Shaping a nanobody against a Parcubacteria methyltransferase domain

The target is a protein of the methyltransferase domain family from the Parcubacteria group, possibly one domain of a longer chain.

Target sequence: MTNFTYEIKDLEAMSKANNYHNWVFDELKNFLGEKVAEIGAGNGNFSAFLLQSPNIKKLISVEPDKDICILYQQNISDSRAEIVNGFLGDIKDNYSNSFNSITYVNVLEHVADDKKELSYVYDCLKDEGRICIFVPALPFLYSEHDKSIGHFRRYTKKRLRKLLEESGFVVEKIKYFDIVGIFTWFMVYKILKMKPKPGNVSFYDKLIIPILRTIEQFIPLPVGKSLIAIGKKFNK

The site is mostly helical, comprising target residues E7, I8, K9, L11 and E12 in one stretch and K66, D67, I68, I70, L71 and Q74 in another, with T5, N43 and D65 in loops. None of these binders has been made or tested, so all structures and outcomes are computed predictions.

Starting nanobody: QVQLVESGGGLVQAEGSLRLSCLVSGDIGSAPVTGWYRQAPGKQREFVARILDETNISYADSVRGRFTISKDNSKKTLYLQMGSLQPEDTAVYYCRLVTTRVYWGQGTQVTVSS

Folding the sequences together gives this model.
């Protein structure tokens, strides 16, 4: 059996994006149920935000890298949380019809066969369960940075909607996220071919994201650096 | 920027011993998970040993009891003491360090002759 192990090059930079992650969490929080699977949990940075939900009674975090799972266990002490070493496909037979929600935050773009992955999600969700997705958008933004961190693609709304619908989900929500990030990503990563640094990420997170989040709550945006999608599994 | 440099590899007869070292340079930040992996010719890279601290050490089944991982934080060095070496232990051995980033060394060749 061939095991896939992936590496996340920018874990340090991502750990400094506290306001950005709260924004992502707030977009997802009303779609989370009591038993949640977090796919691609990493060292638990986003897990900590999910665990802010009092509605979650059990969080199963899934991470294919055993060394990173050890960091997760150091970072996450909440008794509701459990880390499982593997991919969803490896453990799906133990979790048939089990979860109220399954999250893919910055994960699905790393999956070569995203349609097959969503078939596993469908089988693991309870009736009326939800998949919650956050992914990079706008394929023209695809850069050396994306390739270097193992992204296969950036998504369009059309592609993501089709993927969900063909996998048996009804799309409850699909929207762009972070319009200012289009410019930043384009200039920094595609034109200048720079890599994120913790200071640059911290500055953007502390200064720009709170303003942008406030604006984006009031004005629906026609484009954004990322996409959020919620798919629901209906009974029958 | 963190760099990992392995040393201590070489040719050794079966039942012999080697000690691998991995010198870590640069700013590590928080407490890392460190370990050793190996890749035999024609095979995938596989886990050998990992250490977080003296109470959190893991070994692959194939090396348990023969290999000992340790680290010296004052010297910024990770060690792998390899004993009772067999020809199937022949591989390139890689040092790995996981913090907020994943780092690999360039590897050191270990060859065990029969």

Numbering runs sequentially along each chain rather than by an antibody scheme, and residues belong to the binder unless marked as the target's. Among the binding loops, CDR1 sets V33 against target D67, I70 and L71. In CDR2, R50 forms a salt bridge with target D67, while L52 meets target Q74. In CDR3, R96 pairs with target D65 and D67, and V98 rests on target D67 and L71. Framework residue Y37 hydrogen-bonds to target D67. This design is the first baseline, the running best against which each trial is judged.

Problem 1. If we introduce R50A, R96K, T100V and R101E, should we expect the binder to improve?

Solution. No, expect a large decline. The variant cannot be placed reliably on the target. Alanine cannot keep R50's salt bridge to target D67, and lysine may not span target D65 and D67 as R96 does. R101E also brings negative charge near target E12. Any of these could contribute.

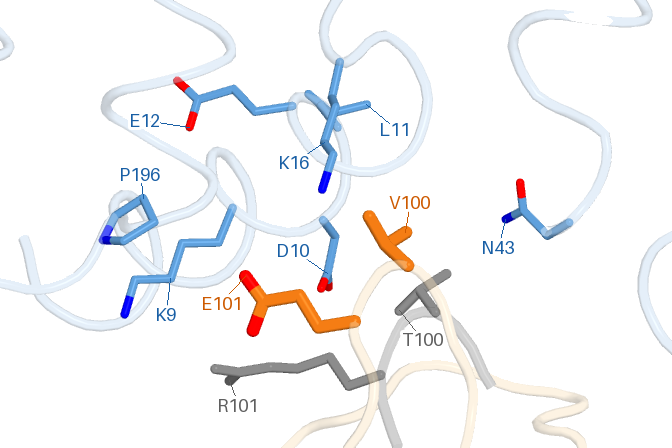
T100V and R101E near target K9, L11 and E12, with old side chains gray, new ones orange and target residues blue. The close-ups each come from a single predicted structure, whose polar contacts are dashed; some don't hold up in repeat predictions, and the text doesn't count them.

Problem 2. Characterise the effect of L52T, R96G, T100S and V102Q on binding.

Solution. Strongly unfavourable: predicted binding suffers, and no dependable complex emerges. Glycine removes R96's bridges to target D65 and D67, a plausible cause. However, L52T also shortens a side chain lying against target Q74, and V102Q puts a polar group by target I8.

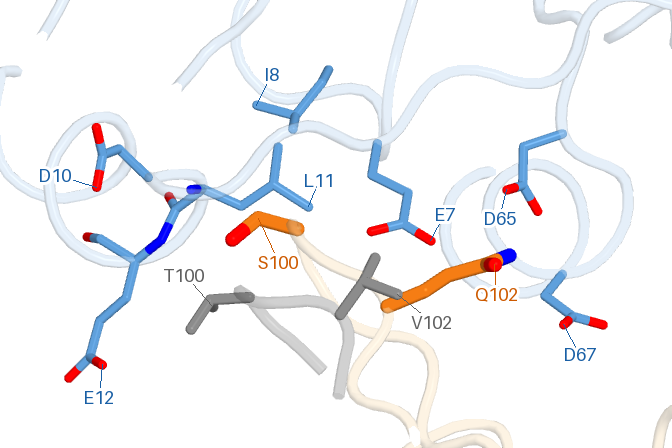
V102Q and T100S, overlaid on the earlier pose, near target I8, L11 and E12.

Problem 3. Do S58G and V102I make the association less stable?

Solution. No, it is predicted to become more stable. Position 58 has no lasting target contact before or after. V102 grazes target I8, whereas the larger isoleucine brushes both target I8 and I68. Extra nonpolar reach may help, though the contacts are light and neither change is tested alone. Both enter the baseline.

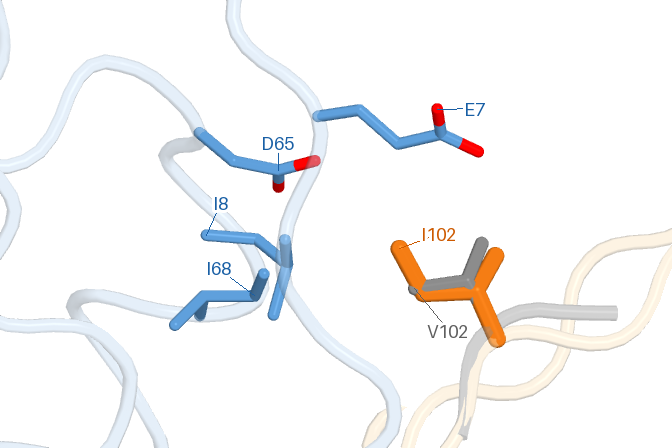
V102I beside target I8 and I68.

Problem 4. Do A31I and T100D confer improved recognition of the target?

Solution. No, predicted recognition worsens sharply. In the baseline, A31 skims target L71 and Q74, and T100 skims target K9, L11, E12 and N43. Aspartate might be repelled by target E12 in this loop setting, but the variant's placement is too uncertain to establish a cause.

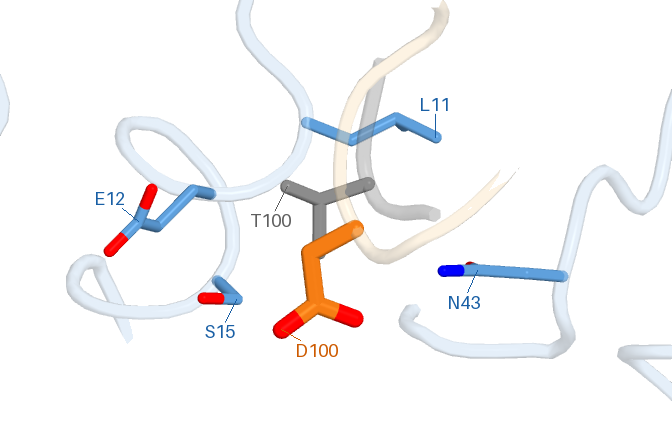
T100D near target L11, E12 and N43.

Problem 5. Should we expect improvement from V33L, L52F, T100V and R101S?

Solution. No, expect a steep decline, with no trustworthy binding geometry. Serine gives up the salt bridge that R101 makes with target E12 in the current baseline. V33 and L52 both lie against target I70, so enlarging them together may also crowd that helix.

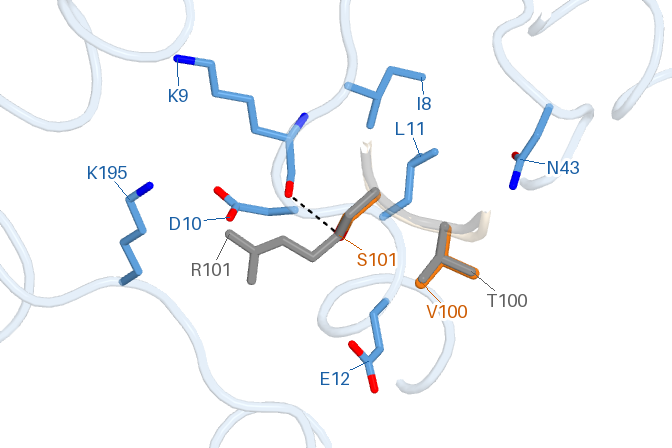
T100V and R101S near target K9, L11 and E12.

Problem 6. How do A31K, V33R, T100L and R101K affect binding?

Solution. Very unfavourably: modelled binding suffers, and the new contacts are unresolved. Although V33 neighbours acidic target D67, it also covers nonpolar target I70 and L71. A long, charged arginine probably fits that spot poorly, though the other changes may share the blame.

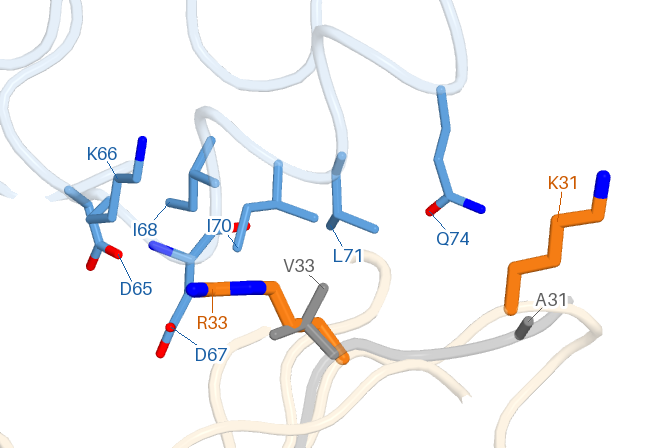
V33R and A31K, overlaid on the earlier pose, with target D67, I70, L71 and Q74.

Problem 7. Do A31M and Y103K destabilise the association?

Solution. Yes, it is predicted to be far less stable, with no convincing docked arrangement. A31 only grazes target L71 and Q74, and Y103 has no persistent target contact. The contacts do not explain so large a loss.

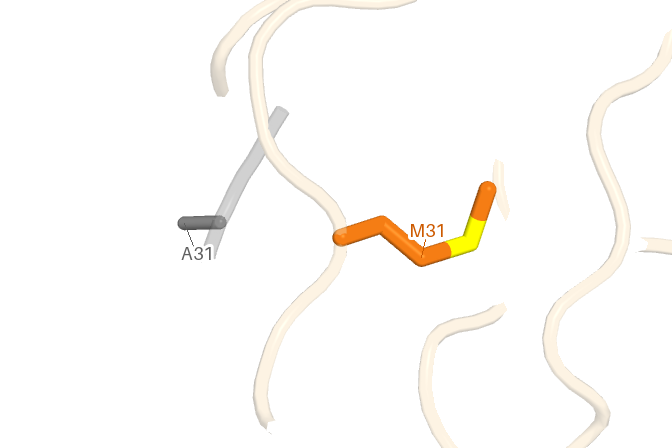
A31M, with no target residue near enough to be drawn.

Problem 8. Do R50K and R101I improve recognition?

Solution. No, computed recognition is much worse, and the binder finds no clear position. Isoleucine cannot replace R101's salt bridge to target E12. Lysine keeps R50's charge, but its shorter reach and smaller hydrogen-bonding group may serve target D67 less well.

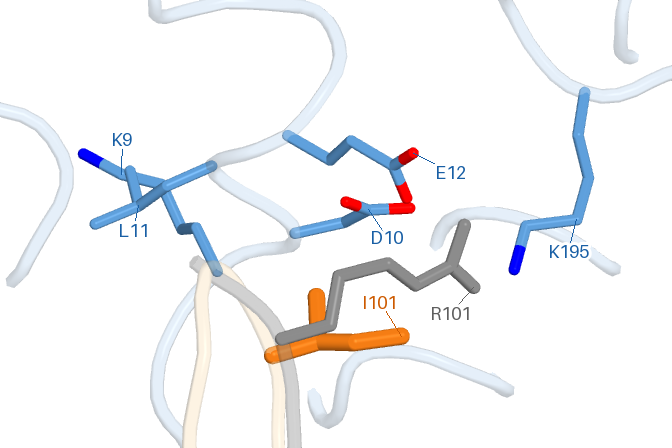
R101I, overlaid on the earlier pose, near target K9, L11 and E12.

Problem 9. If we introduce L52D and T99N, should the binder improve?

Solution. No, expect a large decline. L52 rests against target I70 and Q74, while T99 just reaches target L71. The variant's contacts cannot be assigned, but trading leucine for a charged group beside target I70 probably sacrifices useful hydrophobic packing.

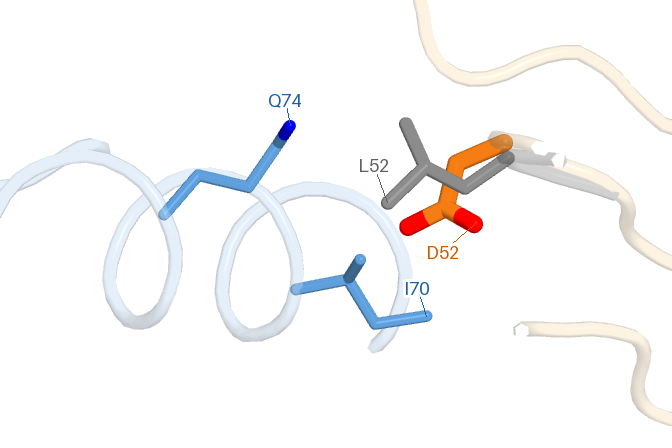
L52D, overlaid on the earlier pose, beside target I70 and Q74.

Problem 10. Characterise the effect of V33R, N56V, R96Y and T99D.

Solution. Strongly unfavourable: predicted binding suffers, leaving no credible pose. Tyrosine lacks the charge that pairs R96 with target D65 and D67, and arginine again replaces the compact V33. These seem likelier causes than the changes at N56 and T99, which only brush target I70 and L71 respectively.

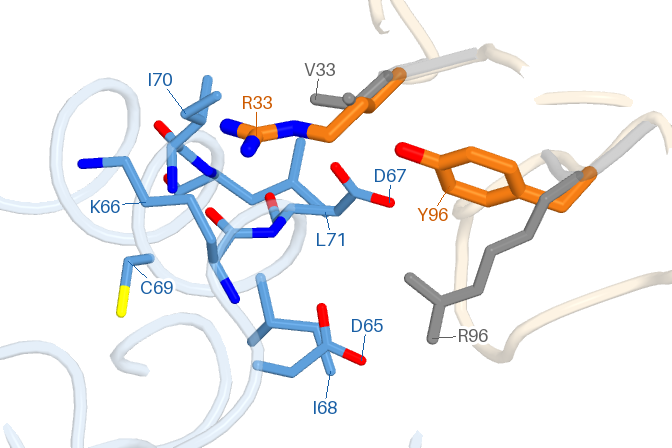
V33R and R96Y, overlaid on the earlier pose, with target D65, D67, I70 and L71.

Problem 11. Do T100V and R101K make the association less stable?

Solution. Yes, predicted stability falls, and the binder shifts on the target. R101's salt bridge to target E12 disappears, and lysine finds no steady partner. Of T100's light contacts, valine retains only target N43. Conserving a charge evidently need not conserve its interaction.

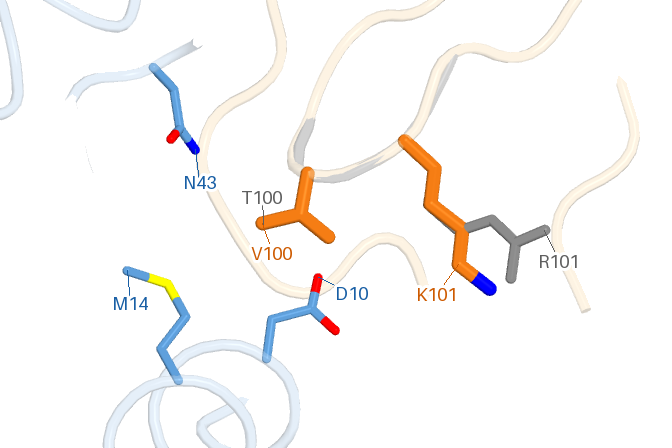
T100V and R101K, with the old binder overlaid on the new pose, near target D10, M14 and N43.

Problem 12. Do P32Y, T99G, T100D and R101L confer improved recognition?

Solution. Yes, predicted recognition improves, and all four changes join the baseline. R101L exchanges the bridge to target E12 for nonpolar contact with target L11. Y32 grazes target L71, where proline had no steady contact. G99 brushes target N43 as well as L71, while D100 keeps only a light touch on target N43.

Hydrophobic packing and glycine's flexibility may outweigh the lost bridge. Since T100D also appears in trial 4, and the similar R101I in trial 8, the accompanying changes seem to matter.

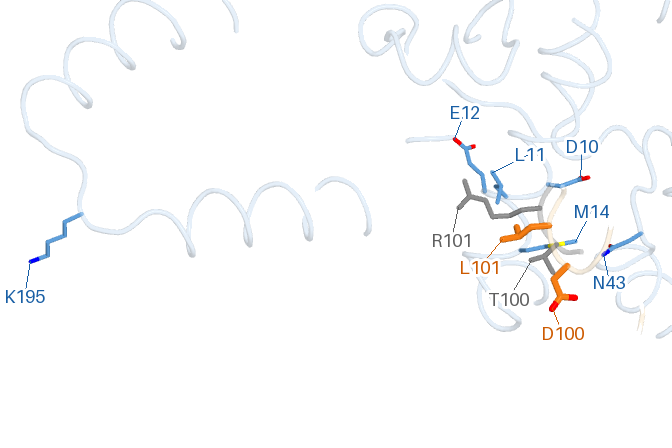
R101L and T100D near target L11, E12 and N43.

Problem 13. Should we expect G29P and A31I to improve the binder?

Solution. Yes, improvement is expected, and both are carried forward. A31 lightly touches target L71 and N75 in this baseline, whereas isoleucine settles against target Q74. Position 29 makes no steady contact either way, though proline may stiffen CDR1. A31I also features in trial 4's decline, so any benefit from its extra bulk must be read in context.

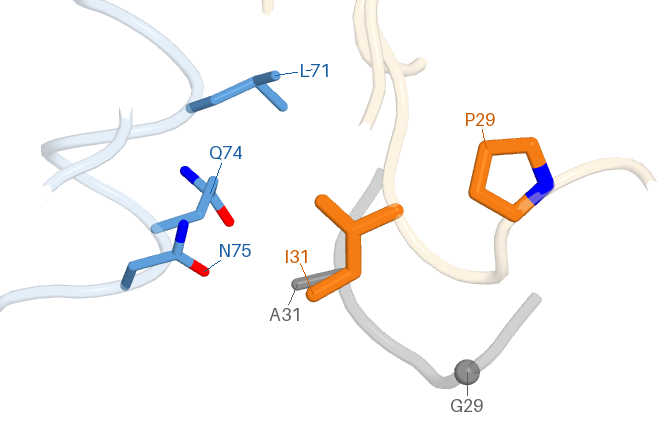
A31I and G29P with target L71, Q74 and N75.

Problem 14. What is the effect of I31F, L52D, I102G and Y103N on binding?

Solution. Highly unfavourable: predicted binding suffers, and the complex is poorly defined. Three packing residues change at once: I31 against target Q74, L52 against target I70 and Q74, and I102, now seated on target I8. Aspartate and glycine probably forfeit nonpolar contact, and phenylalanine may be too bulky.

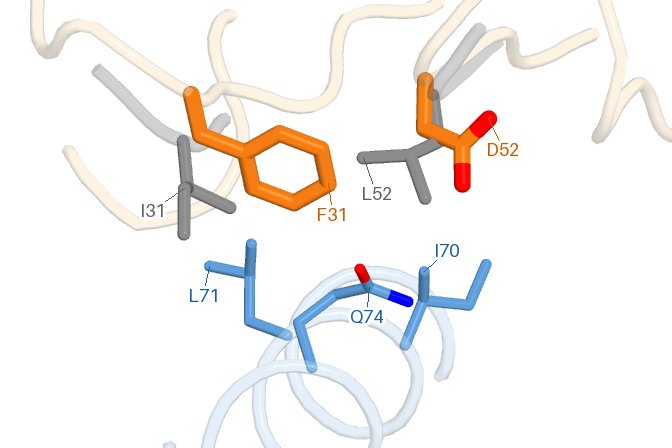
I31F and L52D, overlaid on the earlier pose, beside target I70, L71 and Q74.

The best design is that of trial 13, carrying G29P, A31I, P32Y, S58G, T99G, T100D, R101L and V102I. It is predicted to be far better than the start, with moderate confidence in its modelled interface.

Final sequence: QVQLVESGGGLVQAEGSLRLSCLVSGDIPSIYVTGWYRQAPGKQREFVARILDETNIGYADSVRGRFTISKDNSKKTLYLQMGSLQPEDTAVYYCRLVGDLIYWGQGTQVTVSS

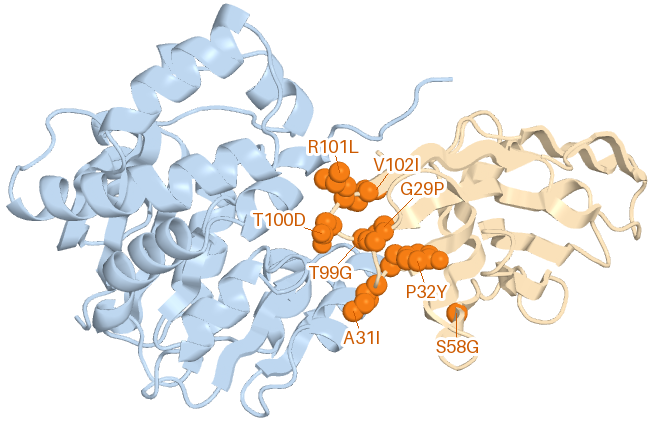
The final complex, with the target pale blue, the binder pale orange and side chains that differ from the start as orange spheres.

The predictions favour arginines at 50 and 96 facing the target's acidic D65 and D67 patch, with Y37 supplying a hydrogen bond. Around them they favour aliphatic side chains: V33 and V98 over target D67 and L71, L52 over target I70 and Q74, and I31 against target Q74. Y37 and V98 are never varied, so their roles rest on contacts alone.

Further along CDR3, the favoured combination is a flexible G99, D100, L101 against target K9 and E12 in the final model, and I102 against target I8. D100 lies close to the like charge of target E12, so it may be merely tolerated.

Because every trial combines changes, single-residue preferences remain inferences. The predictions argue against replacing R50 or R96, even with lysine, enlarging or charging position 33, putting polar groups at 52, or stripping the hydrophobic side chain from 102. They also favour keeping Y103, since both variants that replace it fare badly despite its lack of steady target contact.